The target is the DUF4296 domain-containing protein from Spirosoma: MLLSGWLVAACTAPENKPPEHLLTQDQMASILIDVHLAEAKISRINLHSTDSANIVYKHLEGAIFKKNGVDTATYRKSYIFYSSHPADMEAIYKRVTEELKKKVDAHSPKTS
The starting binder is an antibody Fv, with residues counted sequentially along its heavy (H:) and light (L:) chains: VH: QVQLKQSDAELVKPGASVKISCKASGYPLYFRIFHWVKQKPEQGLDWIGYIDLRLIFVKYNEKFKDKVTLTADKSSSTASMHLNSLTSEDSAVYFCKRFPVSDNYWGQGTTLTVSS VL: DILMTQSHKFMSTSVGDRVSITCKASQDIRKNLAWYQQKPGRSPKVLIYSASTRHTGVPDRFTGSGSGTDFTLTISNVQSEDLTDYFCQQLVNPHQTFGVGTKLELK

This is the structural model for those sequences.
């Protein structure tokens, strides 16, 4: 029996629905900290081609995902979601920036 | 210091296409999302979309998806906006801006004038 | 989509006065709001983010308040350089919608 007068709530929820296995902000921050450290490492190596840099990065990325217990699809879907939600991503990057600053400060130059 | 330098003002004819560029300079920041915004006089600001340089993906405001194509060159830290089939309604100042909002980085704006 | 409404397109004030510019969101955005100042021919400049956090270098006469759907930018001791455009932006969803702006002009 179909409900007479049933109002189908049209799928008015926009593309803002979180992915099924959305990483938490803390999990995303932990991954992004490692990603930024890997990018800094590649920058110091001074690879002369974008292709060489991409190959090295993909290797480091695999280790980062293994360390954090996350697969590529879950990371990508979560990253895209947060990139579309500026306030959430600002909160994530506040933690990322604070942690990266601590690591830089811990390795301060010896000149002083 | 991070700066966003946009390409120069354009005067073009209806039906043409144009590319507006936005080049980031200075030390790369942690996050590389570039938003594009249209400003017509008296009409406020319209968000066009963003491009992410980390994973190379785009998100469009549905209003602009048939008008605009966003691209990026990661090696030069340059984002570009392509507008097609120009009409007088496309005459505006176009800004690129970088995420996060708390960093307050906007390009200087590119004035596009579409005139017969 | 979240609509941002600034009910007054123009507001008149005098130097030294206190003025409050309002912005209303069509749904709860918590504190996810920024205020911008824009002078003619210039890029927007963020004044306030997270509804009440003043951006570095912004004078303390600029104060943001509110949460949920109703937000206020208050300018105490208005200076002549403050007589320009102000608009809000929500930061909740992918469509970064903006208020249409309020022009602050001399009474």
């Amino acid at each position: 029996m179909l409900l007479s007068g049933w109002l189908v709530a049209a799928c008015t929820a926009p593309e803002n629905k979180p992915p099924e296995h959305l990483l938490t902000q803390d999990q995303m921050a932990s991954i992004l900290i490692d990603v930024h450290l890997a990018e800094a490492k590649i920058s110091r190596i001074n690879l002369h081609s974008t292709d060489s840099a991409n190959i090295v990065y993909k290797h480091l990325e695999g280790a980062i995902f293994k360390k954090n217990g996350v697969d590529t699809a879950t990371y990508r879907k979560s990253y895209i979601f947060y990139s579309s939600h500026p306030a959430d991503m600002e909160a994530i990057y506040k933690r990322v920036t604070e942690e990266l600053k601590k690591k830089v400060d811990a390795h301060s130059p010896k000149t002083s | 210091q991070v700066q966003l330098k946009q390409s120069d003002a354009e005067l073009v004819k209806p039906g043409a296409s144009v590319k507006i560029s936005c080049k980031a300079s200075g030390y790369p920041l942690y996050f590389r999302i570039f938003h594009w915004v249209k400003q017509k006089p008296e009409q406020g600001l319209d968000w066009i979309g963003y491009i992410d340089l980390r994973l190379i993906f785009v998100k469009y405001n549905e209003k602009f998806k048939d008008k605009v194509t966003l691209t990026a060159d990661k090696s030069s830290s340059t984002a570009s906006m392509h507008l097609n089939s120009l009409t007088s309604e496309d005459s505006a100042v176009y800004f690129c801006k970088r995420f996060p909002v708390s960093d307050n980085y906007w390009g200087q704006g590119t004035t596009l004038t579409v005139s017969s | 989509d979240i609509l941002m409404t600034q009910s007054h397109k123009f507001m008149s004030t005098s130097v030294g006065d206190r003025v409050s510019i309002t912005c209303k969101a069509s749904q709860d955005i918590r504190k996810n709001l920024a205020w911008y100042q824009q002078k003619p021919g210039r890029s927007p400049k963020v004044l306030i983010y997270s509804a009440s956090t003043r951006h570095t270098g912004v004078p303390d006469r600029f104060t943001g308040s509110g949460s949920g759907t109703d937000f206020t930018l208050t300018i105490s001791n208005v200076q002549s350089e403050d007589l320009t455009d102000y608009f809000c932006q929500q930061l909740v969803n992918p469509h970064q919608t903006f208020g249409v702006g309020t022009k602050l002009e001399l009474k």
Every structure and every effect described here was computed by modelling the complex and judging its interface; none was measured.

The mutant H:R54F + H:F57L + H:F99D was predicted to be strongly damaging, so the parent stayed as it was. In the parent, H:R54 (CDR-H2) formed a salt bridge with target E39 and packed on target Y79. H:F57 (CDR-H2) lay against target Y79, I80 and S83, and H:F99 (CDR-H3) against target P86, M89 and E90. The mutant gave no reliable pose, so its new contacts cannot be read. One likely problem is that H:F99D placed a negative charge near target E90, though the three mutations were not separated.

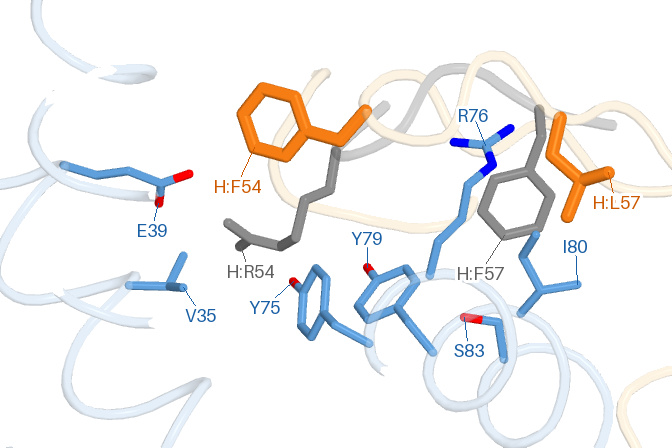
Close-up of H:R54F and H:F57L, the mutant laid onto the parent's pose, with old side chains gray, new ones orange and target residues including E39, Y79 and S83 blue. Only one of the repeated predictions is pictured each time, with dashes for its possible hydrogen bonds; the description keeps to bonds found in a majority of the models.

H:F31Y + H:S102A + L:N32Y made a poorer predicted binder, and none of the three was kept. H:F31 (CDR-H1) had packed on target Y93, L:N32 (CDR-L1) on target A87, and H:S102 (CDR-H3) had only grazed target E90. The mutant's pose was too uncertain to show what replaced these contacts, and the contacts do not say which mutation did the harm.

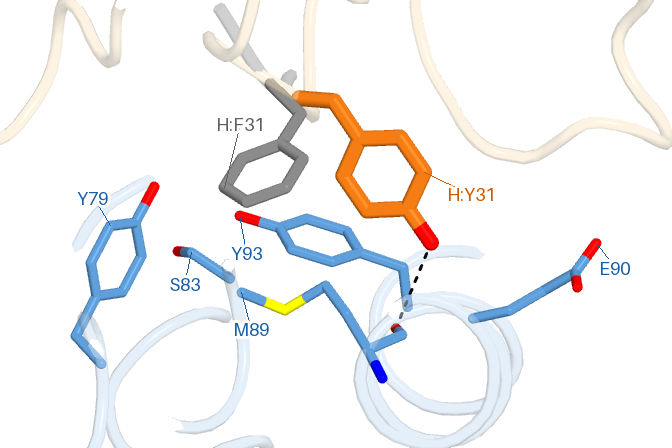
Close-up of H:F31Y with target residues Y79, S83, M89, E90 and Y93.

H:F57L, now tested alone, reduced predicted binding, and phenylalanine stayed. This CDR-H2 side chain sat against target Y79, I80 and S83, on a helix. Leucine is also nonpolar, but it is smaller and has no ring, so it probably covered that surface less well. No trustworthy pose was available to confirm this.

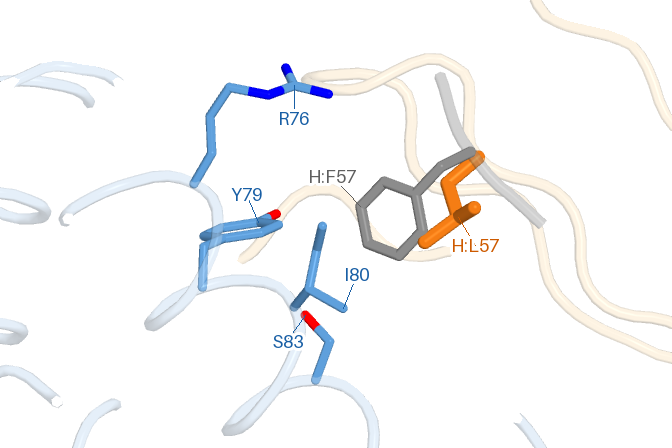
Close-up of H:F57L with target residues R76, Y79, I80 and S83.

With H:Y50T, predicted affinity decreased, and the parent was retained. H:Y50 (CDR-H2) packed on target S83 and S84 and hydrogen-bonded to S84. Threonine keeps a hydroxyl but loses the aromatic ring, which suggests that the ring's bulk mattered here. The mutant's own contacts could not be resolved.

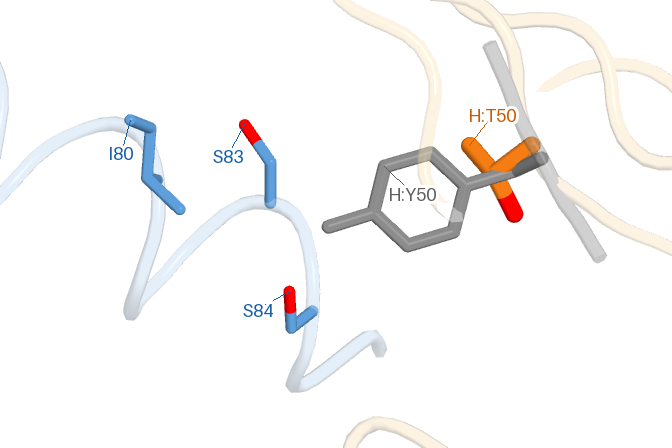
Close-up of H:Y50T with target residues I80, S83 and S84.

H:R54H was a better predicted binder and became the new parent. The mutation gave up the arginine's salt bridge with target E39, but histidine gained a hydrogen bond to target Y75 and still packed on target Y79. Histidine is both polar and aromatic, which plausibly suits a site lined by two tyrosines.

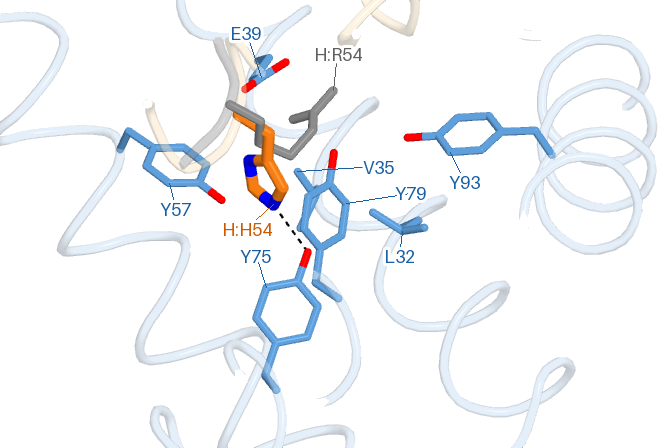
Close-up of H:R54H with target residues including E39, Y75 and Y79.

H:F99M lowered predicted affinity and was not carried forward. In the parent, H:F99 (CDR-H3) packed on target P86, M89 and E90; methionine held on to P86 alone. Both side chains are nonpolar, so the loss probably reflects the missing aromatic ring rather than polarity.

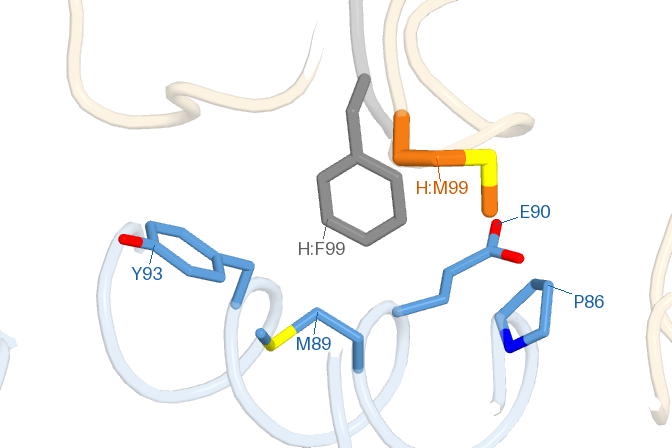
Close-up of H:F99M with target residues P86, M89, E90 and Y93.

H:D52R was predicted to be severely damaging, and the parent kept its aspartate. H:D52 (CDR-H2) hydrogen-bonded to target Y79 and packed on it. The mutation replaced a short acidic side chain with a long basic one, a change of both charge and size that this spot apparently could not absorb. The pose became unreliable, so the fate of the Y79 contact is unknown.

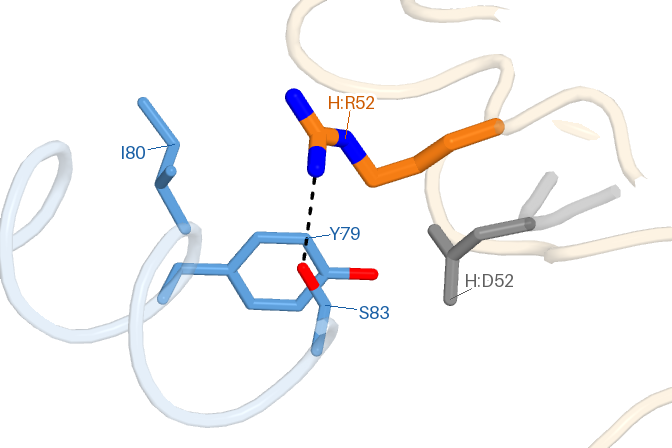
Close-up of H:D52R with target residues Y79, I80 and S83.

L:N32W was a poorer predicted binder, and the parent was unchanged. L:N32 (CDR-L1) made only slight contact with target A87, whereas tryptophan packed on it properly. The added contact did not pay off. Tryptophan's size may have carried a cost elsewhere, but the contacts do not show one.

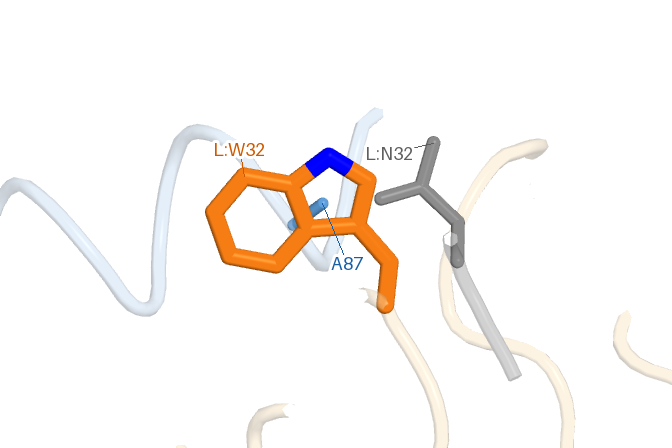
Close-up of L:N32W with target residue A87.

H:Y30S + H:L55M + H:K59R left predicted binding essentially unchanged, so the mutations were not adopted. The binder shifted on the target. H:Y30 (CDR-H1) had packed on target H36 and L100, with a backbone hydrogen bond to H36; serine instead hydrogen-bonded to target E39. H:M55 (CDR-H2) kept the leucine's packing on target R76 and Y79, adding Y75 and a backbone hydrogen bond to R76. H:R59 (CDR-H2) hydrogen-bonded to target S83 and S84, where lysine had scarcely touched S84. Gains and losses seem to have offset each other, but the individual effects are unknown.

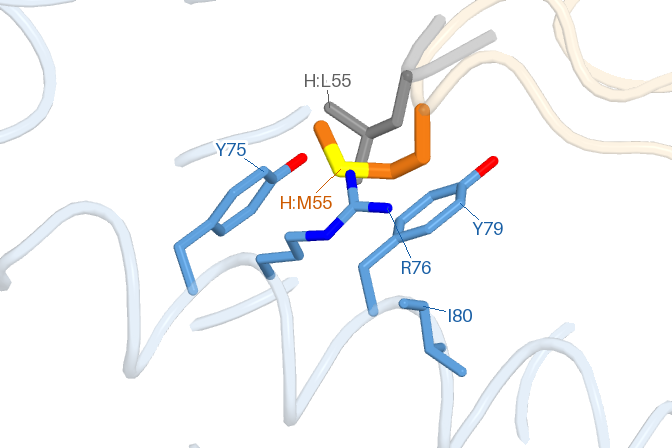
Close-up of H:L55M with target residues Y75, R76, Y79 and I80.

H:Y30L + H:L55R + L:P94S was predicted to be heavily damaging and was dropped. The parent's H:Y30 packed on target H36 and L100, H:L55 on target R76 and Y79, and L:P94 (CDR-L3) on target S84. No dependable pose emerged for the mutant. Arginine at H:55 would bring a positive charge close to target R76, a plausible source of repulsion, but the trial cannot assign the blame.

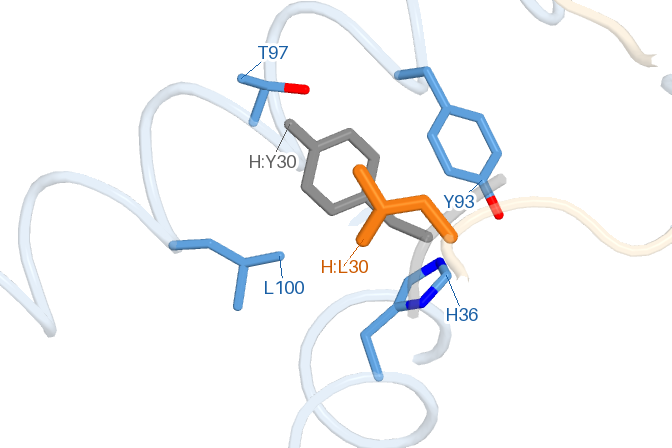
Close-up of H:Y30L with target residues H36, Y93, T97 and L100.

H:F31M + L:L91H + L:P94V was predicted to be advantageous, and all three mutations entered the parent. H:F31 had made only light contact with target H36; methionine packed on target Y93. L:V94 still packed on target S84, as proline had. There were losses too: L:L91 (CDR-L3) had shared a backbone-to-backbone hydrogen bond with target A87, while L:H91 just brushed P86, and the backbone hydrogen bond from H:S102 to target E90 disappeared. Methionine's flexible, nonpolar side chain may suit Y93, but the gain belongs to the set, not to any one member.

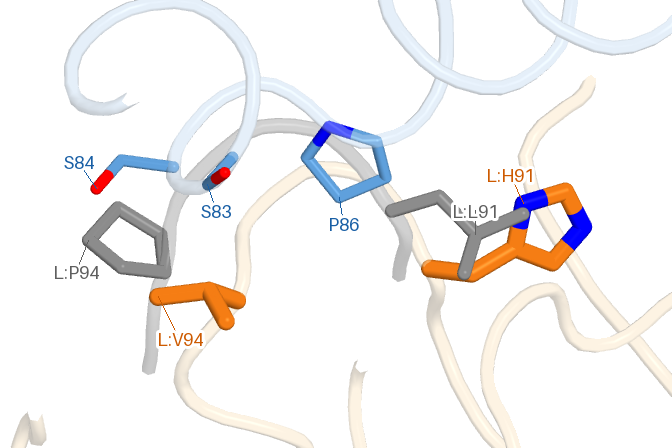
Close-up of L:P94V and L:L91H with target residues S83, S84 and P86.

H:F99Y was predicted to be tolerated, with no real change, and the parent kept phenylalanine. Tyrosine still packed on target P86 but lost the phenylalanine's contact with M89. Keeping an aromatic ring was probably enough to hold this position.

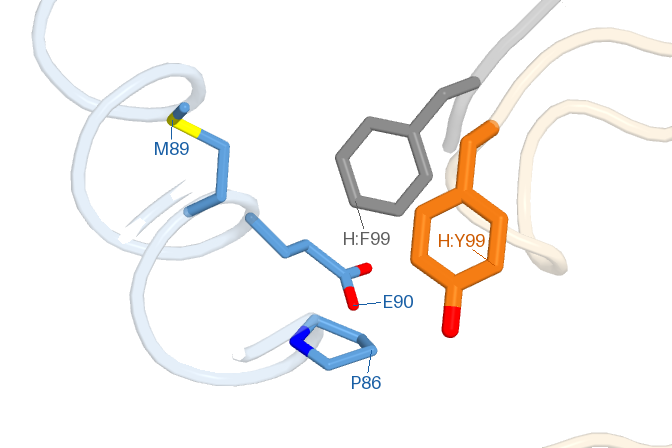
Close-up of H:F99Y with target residues P86, M89 and E90.

H:I33T + H:H54F + H:F57W drastically reduced predicted binding, and the parent stood. The mutant adopted a different pose. H:F54 lost histidine's hydrogen bond to target Y75 and its packing on Y79, resting on R76 instead. H:W57 moved from target Y79 and S83 to P14, keeping only I80. H:T33 (CDR-H1) touched the target as lightly as isoleucine had. Phenylalanine cannot replace histidine's side-chain hydrogen bond, which may have contributed, though the mutations were not tested apart.

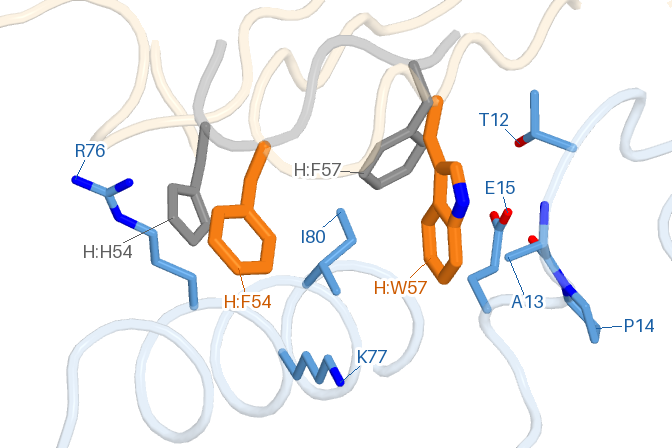
Close-up of H:H54F and H:F57W, the old binder laid onto the new pose, with target residues including P14, R76 and I80.

H:Y50R + H:L55Y + H:F99N was a far poorer predicted binder, and nothing was carried forward. H:N99 lost its steady contact with the target, where phenylalanine had packed on P86 and M89. H:Y55 kept the packing on target Y75, R76 and Y79 but not the backbone hydrogen bond to R76. H:R50 touched S83 and S84 only lightly, much as tyrosine did in this parent, and the unmutated H:F57 lost its packing on S83. Polar asparagine is probably a poor match for the nonpolar P86 and M89, but the damage cannot be divided among the three.

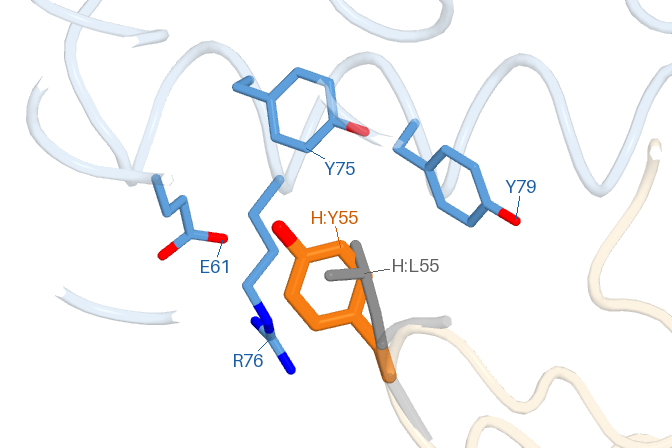
Close-up of H:L55Y with target residues E61, Y75, R76 and Y79.

H:Y30R + H:L55V + H:F99I caused a large drop in predicted affinity, leaving the parent in place. H:R30 kept packing on target Y93 but lost H36, T97 and L100. H:V55 retained its backbone hydrogen bond to R76 and the contacts with R76 and Y79, adding I80 but losing Y75. H:I99 barely met P86 and no longer reached M89. H:F57 also came away from Y79 and S83, while H:L29 gained a backbone hydrogen bond to H36. Isoleucine lacks the ring that phenylalanine offered P86, a likely but unisolated factor.

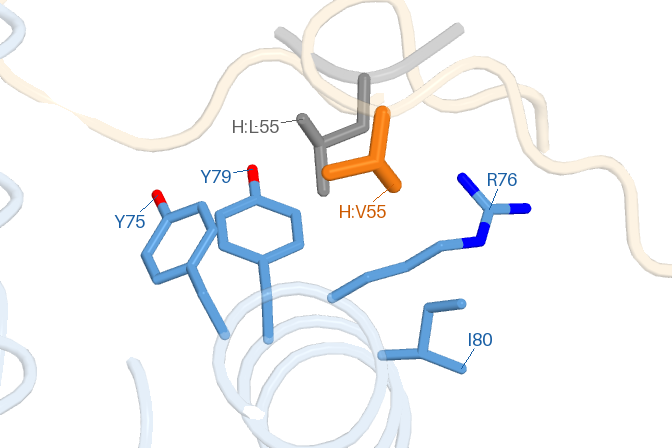
Close-up of H:L55V with target residues Y75, R76, Y79 and I80.

H:R32K left predicted binding about the same, and arginine was retained. In this parent H:R32 (CDR-H1) formed a salt bridge with target E39, and lysine formed one too. Both side chains are positively charged, which probably explains the even result.

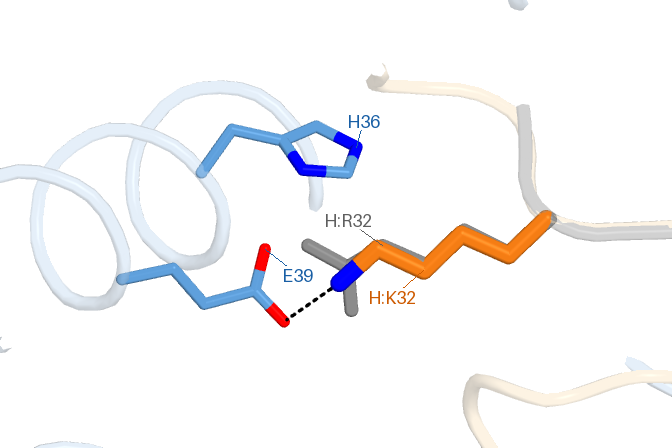
Close-up of H:R32K with target residues H36 and E39.

L:N32Y improved predicted binding and joined the parent. Asparagine had no steady contact with the target here, while tyrosine packed on A87. The larger aromatic side chain probably helped by covering that alanine. Tryptophan had made the same contact in an earlier parent without benefit, so contact with A87 alone does not settle the matter.

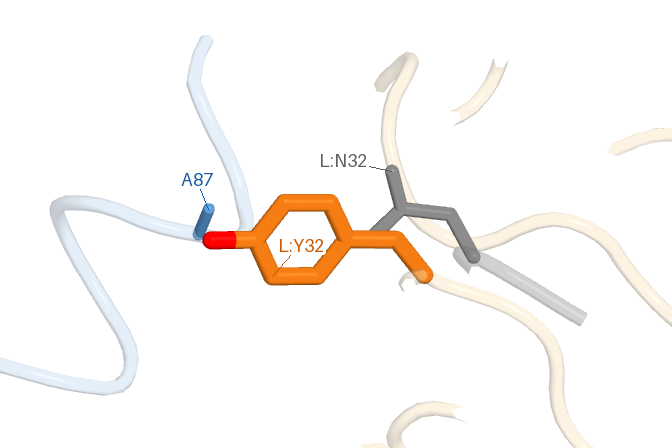
Close-up of L:N32Y with target residue A87.

H:L55N + H:F57A + L:Y32F was predicted to be severely damaging, and the parent remained. H:N55 only grazed Y79, losing its packing on Y75 and R76 and its backbone hydrogen bond to R76. H:A57 had no steady contact in place of Y79, I80 and S83. L:F32 still packed on A87. As the binder shifted, H:L29 gained contacts with H36 and A40 and L:H91 a hydrogen bond to E90, but H:M31 lost M89 and H:Y50 its hydrogen bond to S83. Shrinking the nonpolar surface at H:55 and H:57 probably cost more than these gains returned, although no single mutation was isolated.

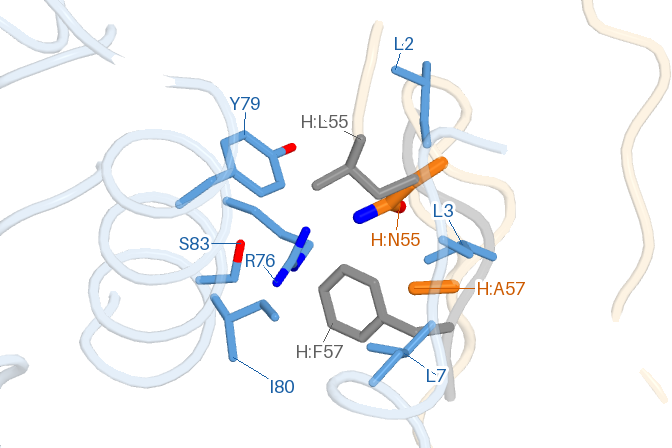
Close-up of H:L55N and H:F57A with target residues including R76, Y79, I80 and S83.

The best design was therefore the parent carrying H:R54H, H:F31M, L:L91H, L:P94V and L:N32Y, with a predicted interface far better than the starting one: VH: QVQLKQSDAELVKPGASVKISCKASGYPLYMRIFHWVKQKPEQGLDWIGYIDLHLIFVKYNEKFKDKVTLTADKSSSTASMHLNSLTSEDSAVYFCKRFPVSDNYWGQGTTLTVSS VL: DILMTQSHKFMSTSVGDRVSITCKASQDIRKYLAWYQQKPGRSPKVLIYSASTRHTGVPDRFTGSGSGTDFTLTISNVQSEDLTDYFCQQHVNVHQTFGVGTKLELK

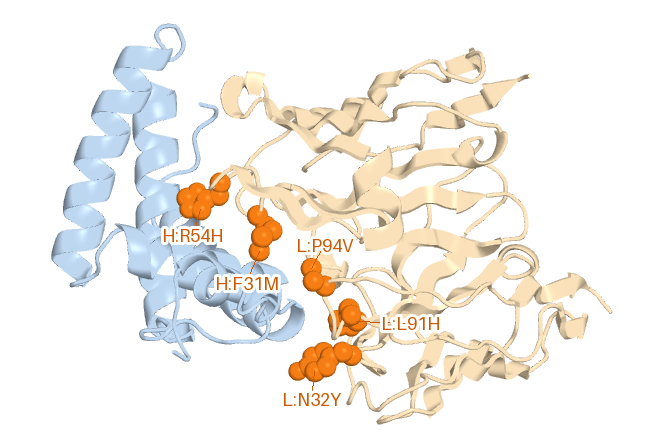
The whole final complex, with the target pale blue, the binder pale orange and the side chains that differ from the start shown as orange spheres.

This target presented a mostly helical surface, and the predictions favored covering it with aromatic and nonpolar side chains, supported by a few well-placed polar ones. CDR-H2 carried much of the contact. At H:57 phenylalanine was favored over leucine, and at H:50 tyrosine over threonine. H:D52 should stay, since arginine there was predicted to be very harmful. At H:54 histidine improved on arginine, while phenylalanine appeared only in failing combinations.

In CDR-H3, H:99 wanted an aromatic ring against P86: phenylalanine and tyrosine were about equal, and methionine was worse. In CDR-H1, H:32 wanted a positive charge facing E39, from either arginine or lysine. On the light chain, tyrosine at L:32 helped in the later parent, but tryptophan did not in an earlier one.

Other lessons are less certain. Leucine at H:55 is a sensible choice; methionine was tolerated within a neutral set, while arginine, tyrosine, valine and asparagine occurred only in sets that failed badly. Methionine at H:31, histidine at L:91 and valine at L:94 are supported only as a group. The predictions advise against shrinking H:57, removing the ring at H:99 or reversing the charge at H:52, and they warn that an added contact does not guarantee a better predicted binder.